# A nanobody against an acidic face of DnaJ

An aspartate on a short loop, just after a proline and between helices rich in acidic residues and leucines, marked this site on the chaperone protein DnaJ from Eubacteriales. The structures and outcomes below are a model's predictions, plausible but never verified by experiment.

Target sequence: MDPYKVLGVSENASTEEIKRAYKNILNEYSRDGKPFSSRPLAEDVLNDANMAYDLLLNGGIYKEIRSYIDNNNISIAESKLNLLDLQNSAEWNYLMGFVYFKKGWFDQGIQHILKSTDLDPDNEEYLDTLDTLRKRSNEIANYYKKTNQNTPPQSGMNLCGGGGNPSGGSSGMC

Starting nanobody, numbered sequentially rather than by an antibody scheme: DVQLQASGGGSVQAGGSLRLSCVASQNILSLKSMGWYRQVPGSQRERVALIRNHLILYAGSVEGRFTISRDNAKNSIYLQMNNLKPEDSAVYYCRARLSRAYWGQGTQVTVSS

Computed backbone of the complex, before any changes:
Amino acid sequence: MDPYKVLGVSENASTEEIKRAYKNILNEYSRDGKPFSSRPLAEDVLNDANMAYDLLLNGGIYKEIRSYIDNNNISIAESKLNLLDLQNSAEWNYLMGFVYFKKGWFDQGIQHILKSTDLDPDNEEYLDTLDTLRKRSNEIANYYKKTNQNTPPQSGMNLCGGGGNPSGGSSGMC
Amino acid sequence: DVQLQASGGGSVQAGGSLRLSCVASQNILSLKSMGWYRQVPGSQRERVALIRNHLILYAGSVEGRFTISRDNAKNSIYLQMNNLKPEDSAVYYCRARLSRAYWGQGTQVTVSS
């Protein structure tokens, strides 16, 4: 999405102009029981406005957090995410998912990635990540089934023990 | 600008099956994603199934029972619902994304115990 177009502001808009545009959309679609009967649905307009507002206000912080994650500075990334505490932000959940993965909490990481795809179902990056995680999980599960049905491969295979390295949570994710 | 027409709802007994259809007014290959959502009165819409390229996602409560599919030639997506349960009762909506989200009119699914 183009967050400037969604809020109806210029790319040079000030923080105050962005906040005002956002408040105007909230007032137009939320106050006094304005019905959901219009086209588009008020819920969709509000969701798009919330995402655009988040990107415009927090995009810089999210970019900084992405850099910390890429450089394996997970404690700093987690601290900044916890300070924001934006549990209804798609990007916040996505980045929190990677923090959990890096900490070995694979089930929680997957749940956060799933939530990001629910909050922004049209985000190609989020969907590609989820697809990759599902394919990787299936490959590992199939490998263990194939190996464990017969005499185990030679004990030198680090992954054939089932509890080997990245032997994190109970999910069986890598 | 996208019109979506959903159909196939109805009443069935628990354990029964229904197939929902959604026809788009334009080529669905130009749409970023399509899916099915459902809503019980007083609740927000929840995602039931999503299809994008080769990726298919299901809600955990329906995985293994529901199947989303796409027919590009008919500009349609489908939701095959098997082993229906009373908690599956809801209004079902198809959704497509272009510049924004577009929704079909709902189709009621009612599952009796």

That aspartate, target D122, met the binder's S33 in CDR1 and R95 and R97 in CDR3. CDR2 lay along the helix bearing target E124 and L127, while framework R47 held target T117 and D118, and framework W103 met target D44. Every substitution below was in the binder, and the starting design served as the first lead.

## Round 1: S33D+L55D

S33 hydrogen-bonded to target D122, and L55 in CDR2 packed against target L127 and D131. Making both aspartates brought a large predicted loss of binding. No reliable pose emerged, perhaps because each new carboxylate faced an acidic partner.

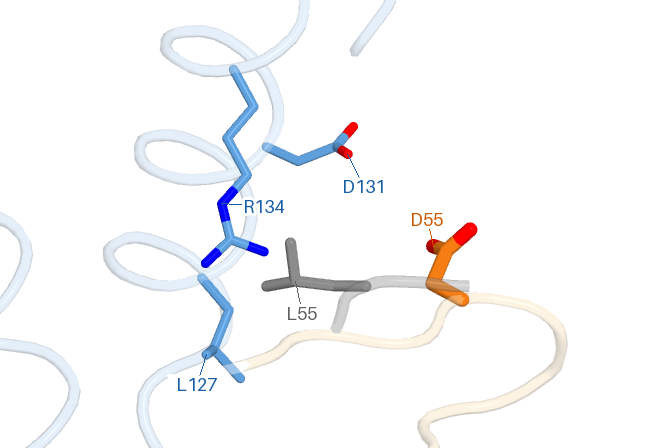
L55D near target L127, D131 and R134, with the old side chain gray, the new one orange and target residues blue. Throughout, dashed lines are the polar contacts of just the one model drawn; the discussion ignores those that don't recur across predictions.

## Round 2: L50Y+R100M

L50 in CDR2 rested on target P121, while R100 in CDR3 grazed target D48. For L50Y+R100M, expected binding was far weaker than the current lead's. The model could not place this variant confidently either; crowding by tyrosine or the lost positive charge may have contributed.

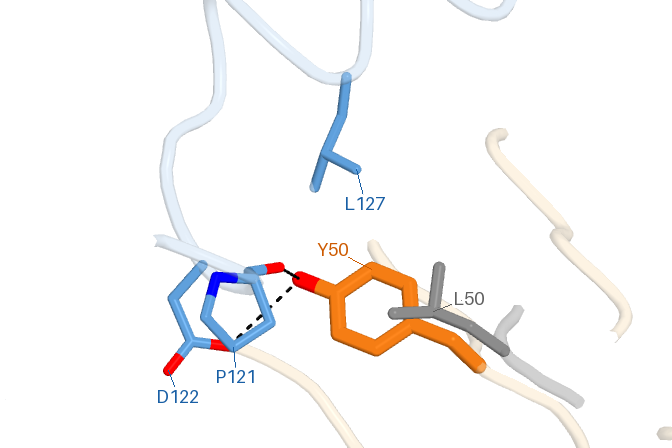
L50Y near target P121, D122 and L127.

## Round 3: R52Y+H54K

In CDR2, R52 lay against target E124 and L127, forming a salt bridge with E124; H54 had no stable contact. With R52Y+H54K, the binder was predicted to hold the target more tightly, and this became the current lead.

Y52 packed on target L127 and D128 and hydrogen-bonded to D128, while K54 brushed target R134. The pose shifted, bringing framework R45 onto target E43 but costing the contacts of S33 with target D122 and L55 with target L127. Tyrosine plausibly suited a mixed surface, offering its ring to the leucine and its hydroxyl to the carboxylate, though neither substitution was tested alone.

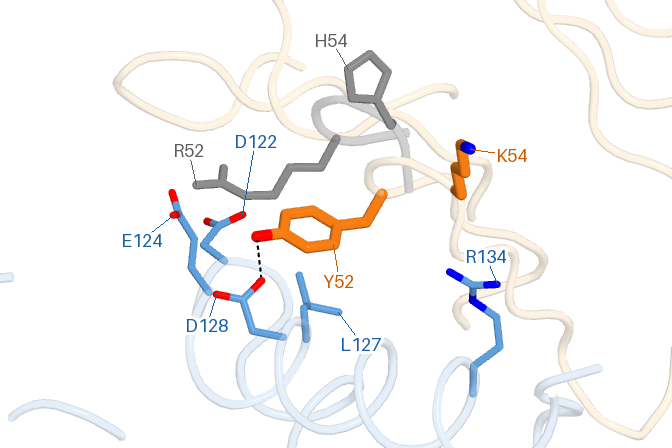
R52Y+H54K near target D122, E124, L127, D128 and R134.

## Round 4: R97F+S99D

R97 packed against target D122 and formed a salt bridge with it; nearby S99 had no steady partner. The R97F+S99D variant showed stronger computed binding and took over as the current lead. F97 kept the packing without the charge, D99 stayed clear, and the pose moved, with R95 leaving target P121. These contacts did not explain the gain.

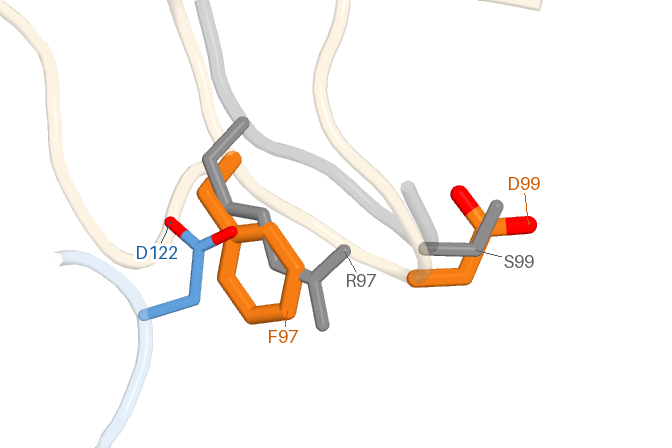
R97F+S99D with target D122.

## Round 5: I28V+N53K

I28 in CDR1 made no lasting contact, and N53 in CDR2 only skimmed target D131. Taking on I28V+N53K left predicted binding about the same, so the current lead stayed. V28 remained off the target, and K53 formed a salt bridge with target D128. Exposed ion pairs often gain little over contact with water, which may have applied here.

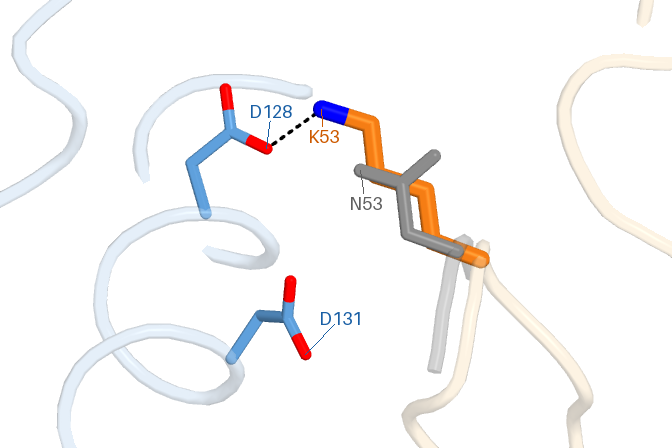
N53K near target D128 and D131.

## Round 6: Y52F+L55I+F97W

Y52 engaged target L127 and D128, L55 now lay on target L130, D131 and R134, and F97 covered target D122. For Y52F+L55I+F97W, expected binding fell below the current lead's.

In a shifted pose, F52 packed on target D122, E124 and L127, and I55 on target L127, D128 and D131. W97 and S33 hydrogen-bonded to target D122, but binder K32 lost its salt bridge to target E124. Removing the hydroxyl that had bonded to target D128 was one possible cause among several.

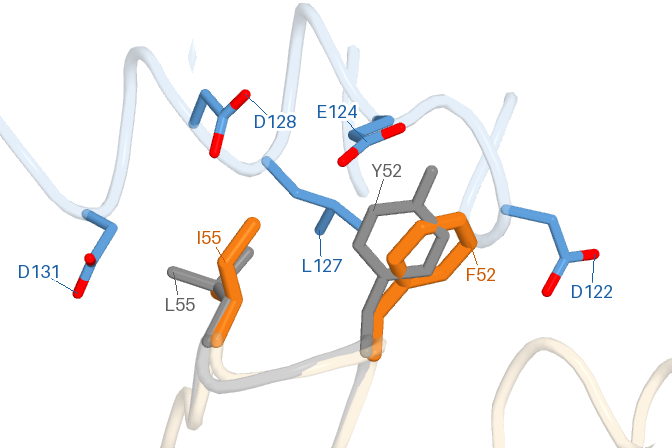
L55I+Y52F near target D122, E124, L127, D128 and D131, with the old binder laid onto the new pose.

## Round 7: Y52I+K54R

Y52 sat on target L127 and bonded to target D128, while K54 lightly touched target D131 and R134. With Y52I+K54R, the modelled grip was far looser, and no dependable pose remained. K54R preserved the charge, so suspicion fell on isoleucine, which is short and has no polar tip.

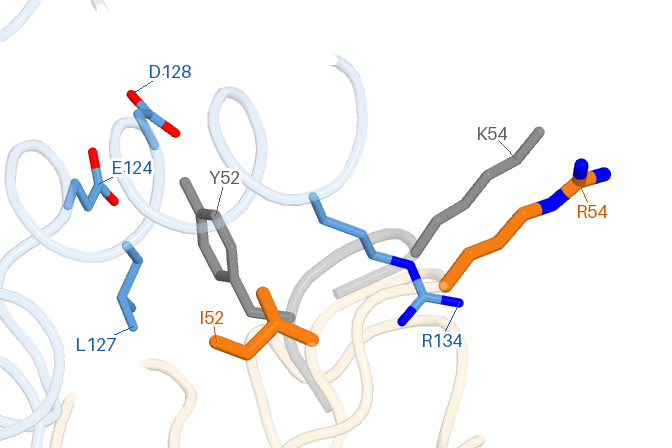
Y52I+K54R near target E124, L127, D128 and R134.

## Round 8: N53K+L57I+A101P

N53 skimmed target D131, L57 in CDR2 packed on target L114 and L130, and A101 in CDR3 grazed target D122. The N53K+L57I+A101P variant showed stronger predicted binding and became the current lead.

K53 again paired with target D128, I57 kept only target L114, and P101 brushed target D44 and D122. Y52 added a hydrogen bond to target E124. Since N53K had made no evident difference alongside I28V, the gain probably involved the other substitutions, perhaps through proline stiffening CDR3.

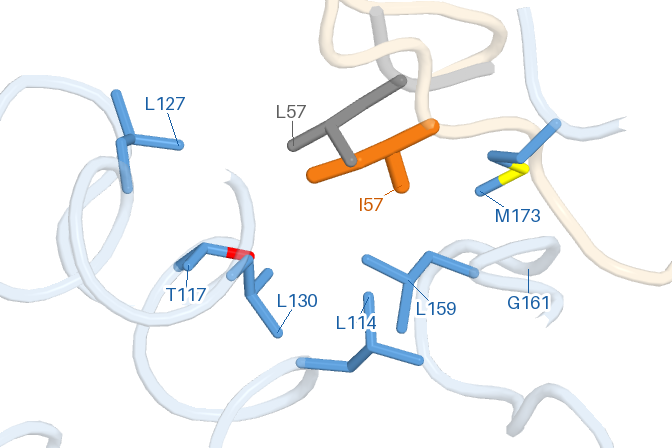
L57I near target L114, T117, L127 and L130.

## Round 9: K53R+F97N

K53 formed a salt bridge with target D128, and F97 packed on target D122. Adopting K53R+F97N made no real difference to predicted binding, and the current lead was kept. R53 merely brushed target D128 and D131, N97 still packed on D122, and W103 lost its packing on target P40 and D44. Neither the lysine's bridge nor the aromatic ring seemed essential.

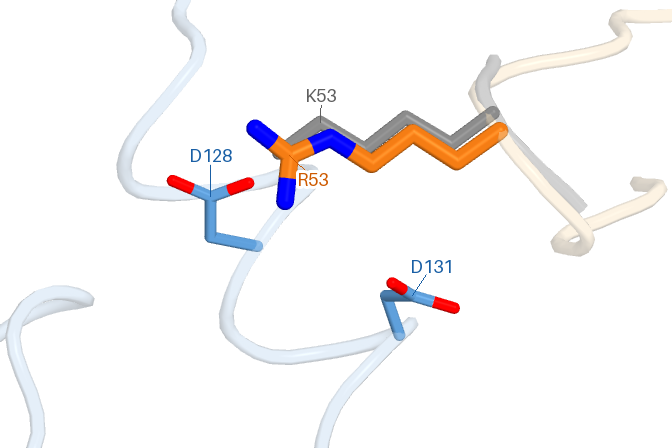
K53R near target D128 and D131.

## Round 10: I57Y+F97H

I57 rested on target L114, and F97 on target D122. For I57Y+F97H, expected binding was weaker than the current lead's. Both new residues kept those partners, but the pose shifted: L55 gained target R134, and Y52 lost its bond to target E124. The larger residue at 57 may have nudged CDR2 aside.

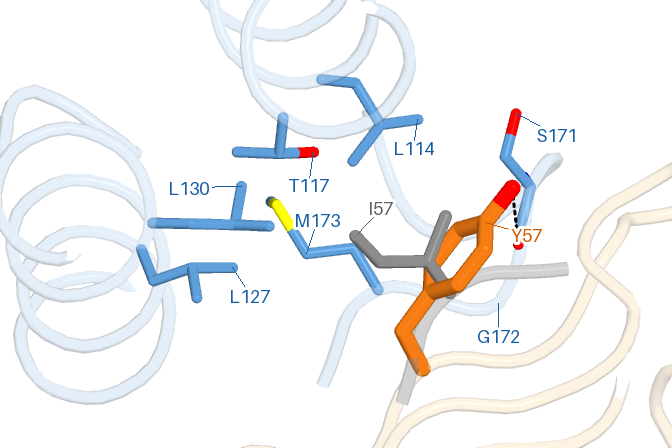
I57Y near target L114, T117, L130 and M173.

## Round 11: L50M+R95N

L50 made only glancing contact with target L127, while R95 formed a salt bridge with target D122. With L50M+R95N, the binder was predicted to hold on more loosely. M50 packed on L127, but N95 lost steady contact. As the pose moved, R45 lost contacts with target P40 and E43, and R47 its salt bridge to target D118. R95 may therefore have helped position the whole binder.

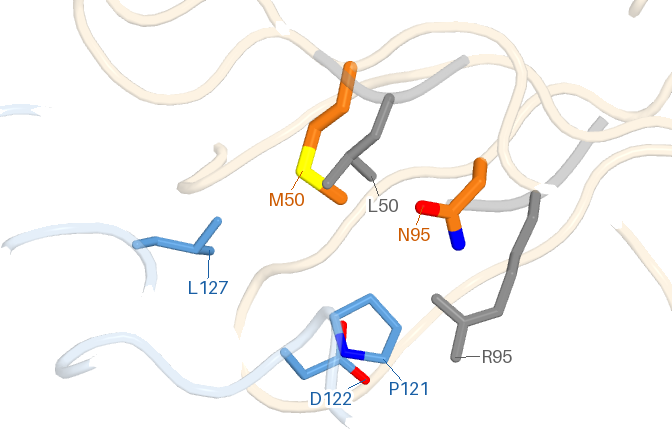
L50M+R95N near target P121, D122 and L127.

## Round 12: I56Y+A59P

In CDR2, I56 grazed target M173 and A59 had no regular partner. The I56Y+A59P variant showed computed binding on par with the current lead, which stayed. Y56 brushed target G172, M173 and C174, while P59 remained clear. This terminal stretch probably offered little firm surface.

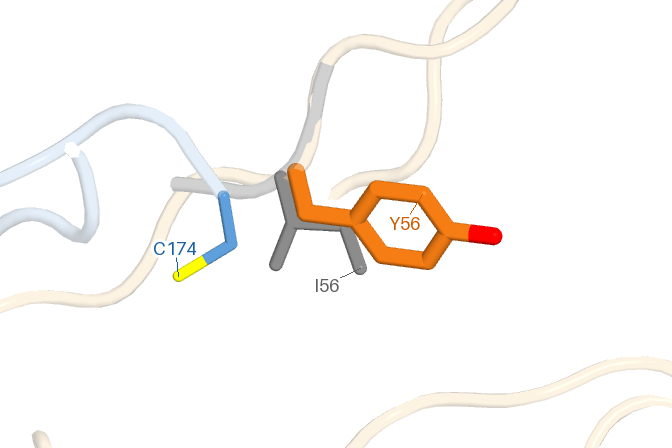
I56Y with target C174.

## Round 13: F97Y+P101Y

F97 packed on target D122, and P101 lightly touched target D44 and D122. Introducing F97Y+P101Y left predicted binding essentially unchanged, and the pair was not kept. Y97 stayed on D122, while Y101 packed on target D44 and D48 and hydrogen-bonded to D48. Y52 lost its bond to target E124, so gains and losses may have cancelled.

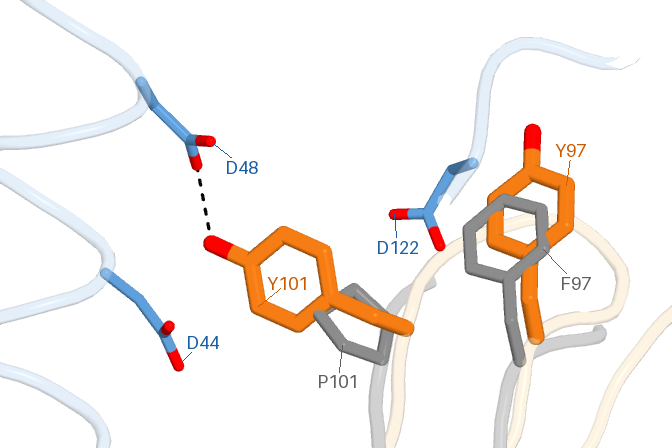
P101Y+F97Y near target D44, D48 and D122.

## Round 14: S33F+I56V

S33 now only grazed target D122, as I56 did target M173. For S33F+I56V, expected binding dropped below the current lead's. F33 packed on target P121, D122 and L127, and V56 lost contact. Y52's bond to target E124 disappeared, as did W103's packing on target P40 and D44, suggesting that the new ring acted as a wedge.

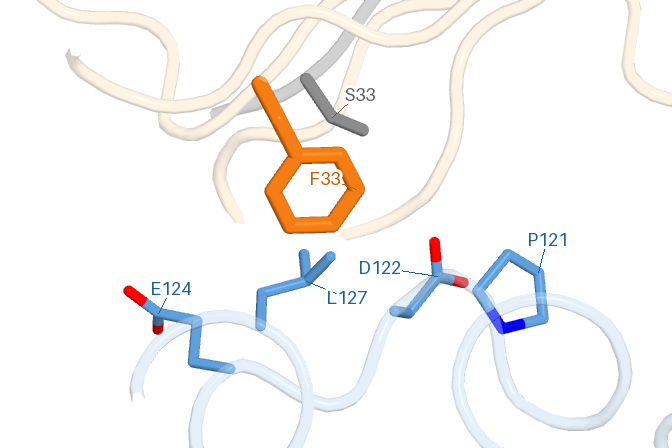
S33F near target P121, D122, E124 and L127.

## Round 15: Y58Q+A59S

Neither Y58 nor A59, both in CDR2, touched the target consistently. With Y58Q+A59S, the modelled grip matched the current lead's, so nothing was carried forward. Q58 made backbone hydrogen bonds with target L159 and G161, and S59 brushed target G161 and C174. Ordering this glycine-rich tail may have cost as much as it returned.

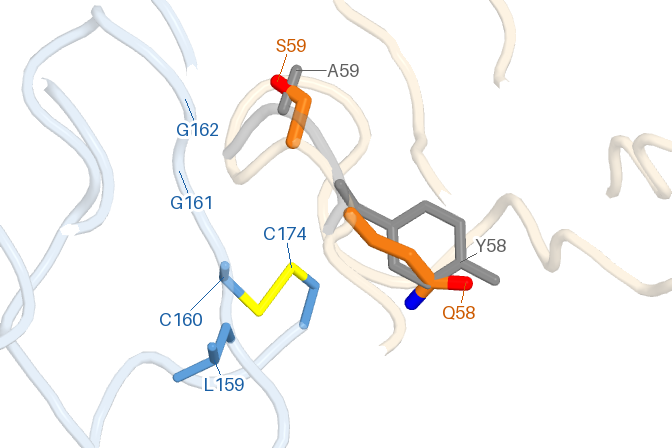
Y58Q+A59S near target L159, G161 and C174.

## Round 16: L31M+S33T+L98K

S33 grazed target D122, while L31 in CDR1 and L98 in CDR3 had no steady contacts. The L31M+S33T+L98K variant showed predicted binding level with the current lead, which remained in place. T33 skimmed target P121, D122 and L127; M31 and K98 stayed clear. The pose shifted and Y52 lost its bond to target E124, but a small polar residue at 33 was apparently tolerated.

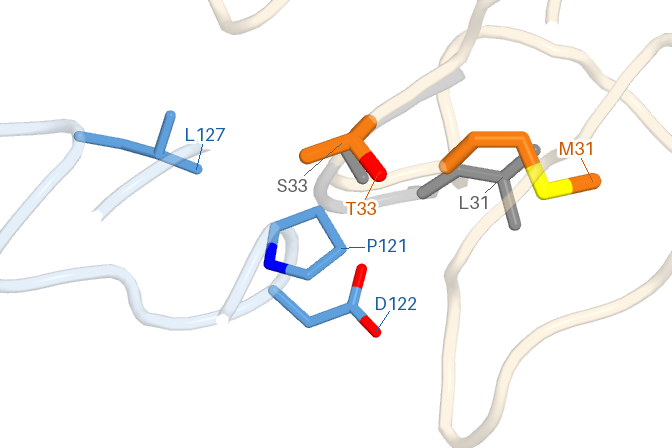
S33T+L31M near target P121, D122 and L127.

## Round 17: Y52L+A59K+R95Y

Y52 packed on target E124, L127 and D128 and hydrogen-bonded to both acids; R95 paired with target D122, and A59 had no steady contact. Taking on Y52L+A59K+R95Y caused a large predicted loss of binding, with no trustworthy pose. Removing the hydroxyl at 52 and the charge at 95 together was the likely reason, though their shares could not be separated.

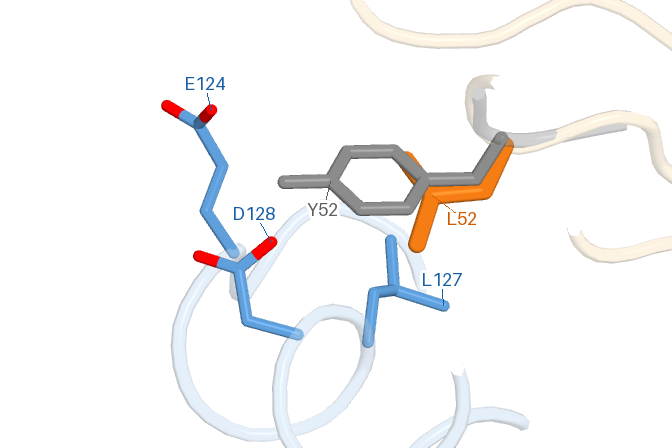
Y52L near target E124, L127 and D128, with the variant laid onto the earlier design's pose.

## What this target wants from a binder

The best design came from round 8 and carried R52Y+N53K+H54K+L57I+R97F+S99D+A101P. Its interface was confidently modelled, and its predicted binding was far stronger than the starting design's.

Final sequence: DVQLQASGGGSVQAGGSLRLSCVASQNILSLKSMGWYRQVPGSQRERVALIYKKLIIYAGSVEGRFTISRDNAKNSIYLQMNNLKPEDSAVYYCRAFLDRPYWGQGTQVTVSS

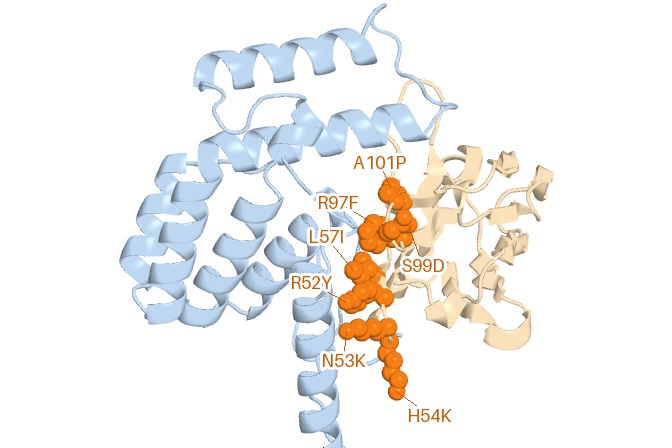
The final complex, with the target pale blue, the binder pale orange and side chains that differ from the start as orange spheres.

The predictions favored positive charges placed against particular target acids: binder R95 at D122, R47 at D118, R45 at D44 and K32 at E124. They favored tyrosine at binder 52, its ring on target L127 and its hydroxyl among E124 and D128. Aliphatic residues suited binder 55 and 57, against target L130 and L114, while framework Y93 and W103 covered target P40. Binder 53 and 97 were more forgiving, and extra contacts with the target's tail brought no predicted gain.

Although substitutions always came in groups, the predictions argued against losing R95, putting phenylalanine or an aliphatic residue at 52, placing aspartates at 33 and 55, or adding bulky rings at 33, 50 or 57.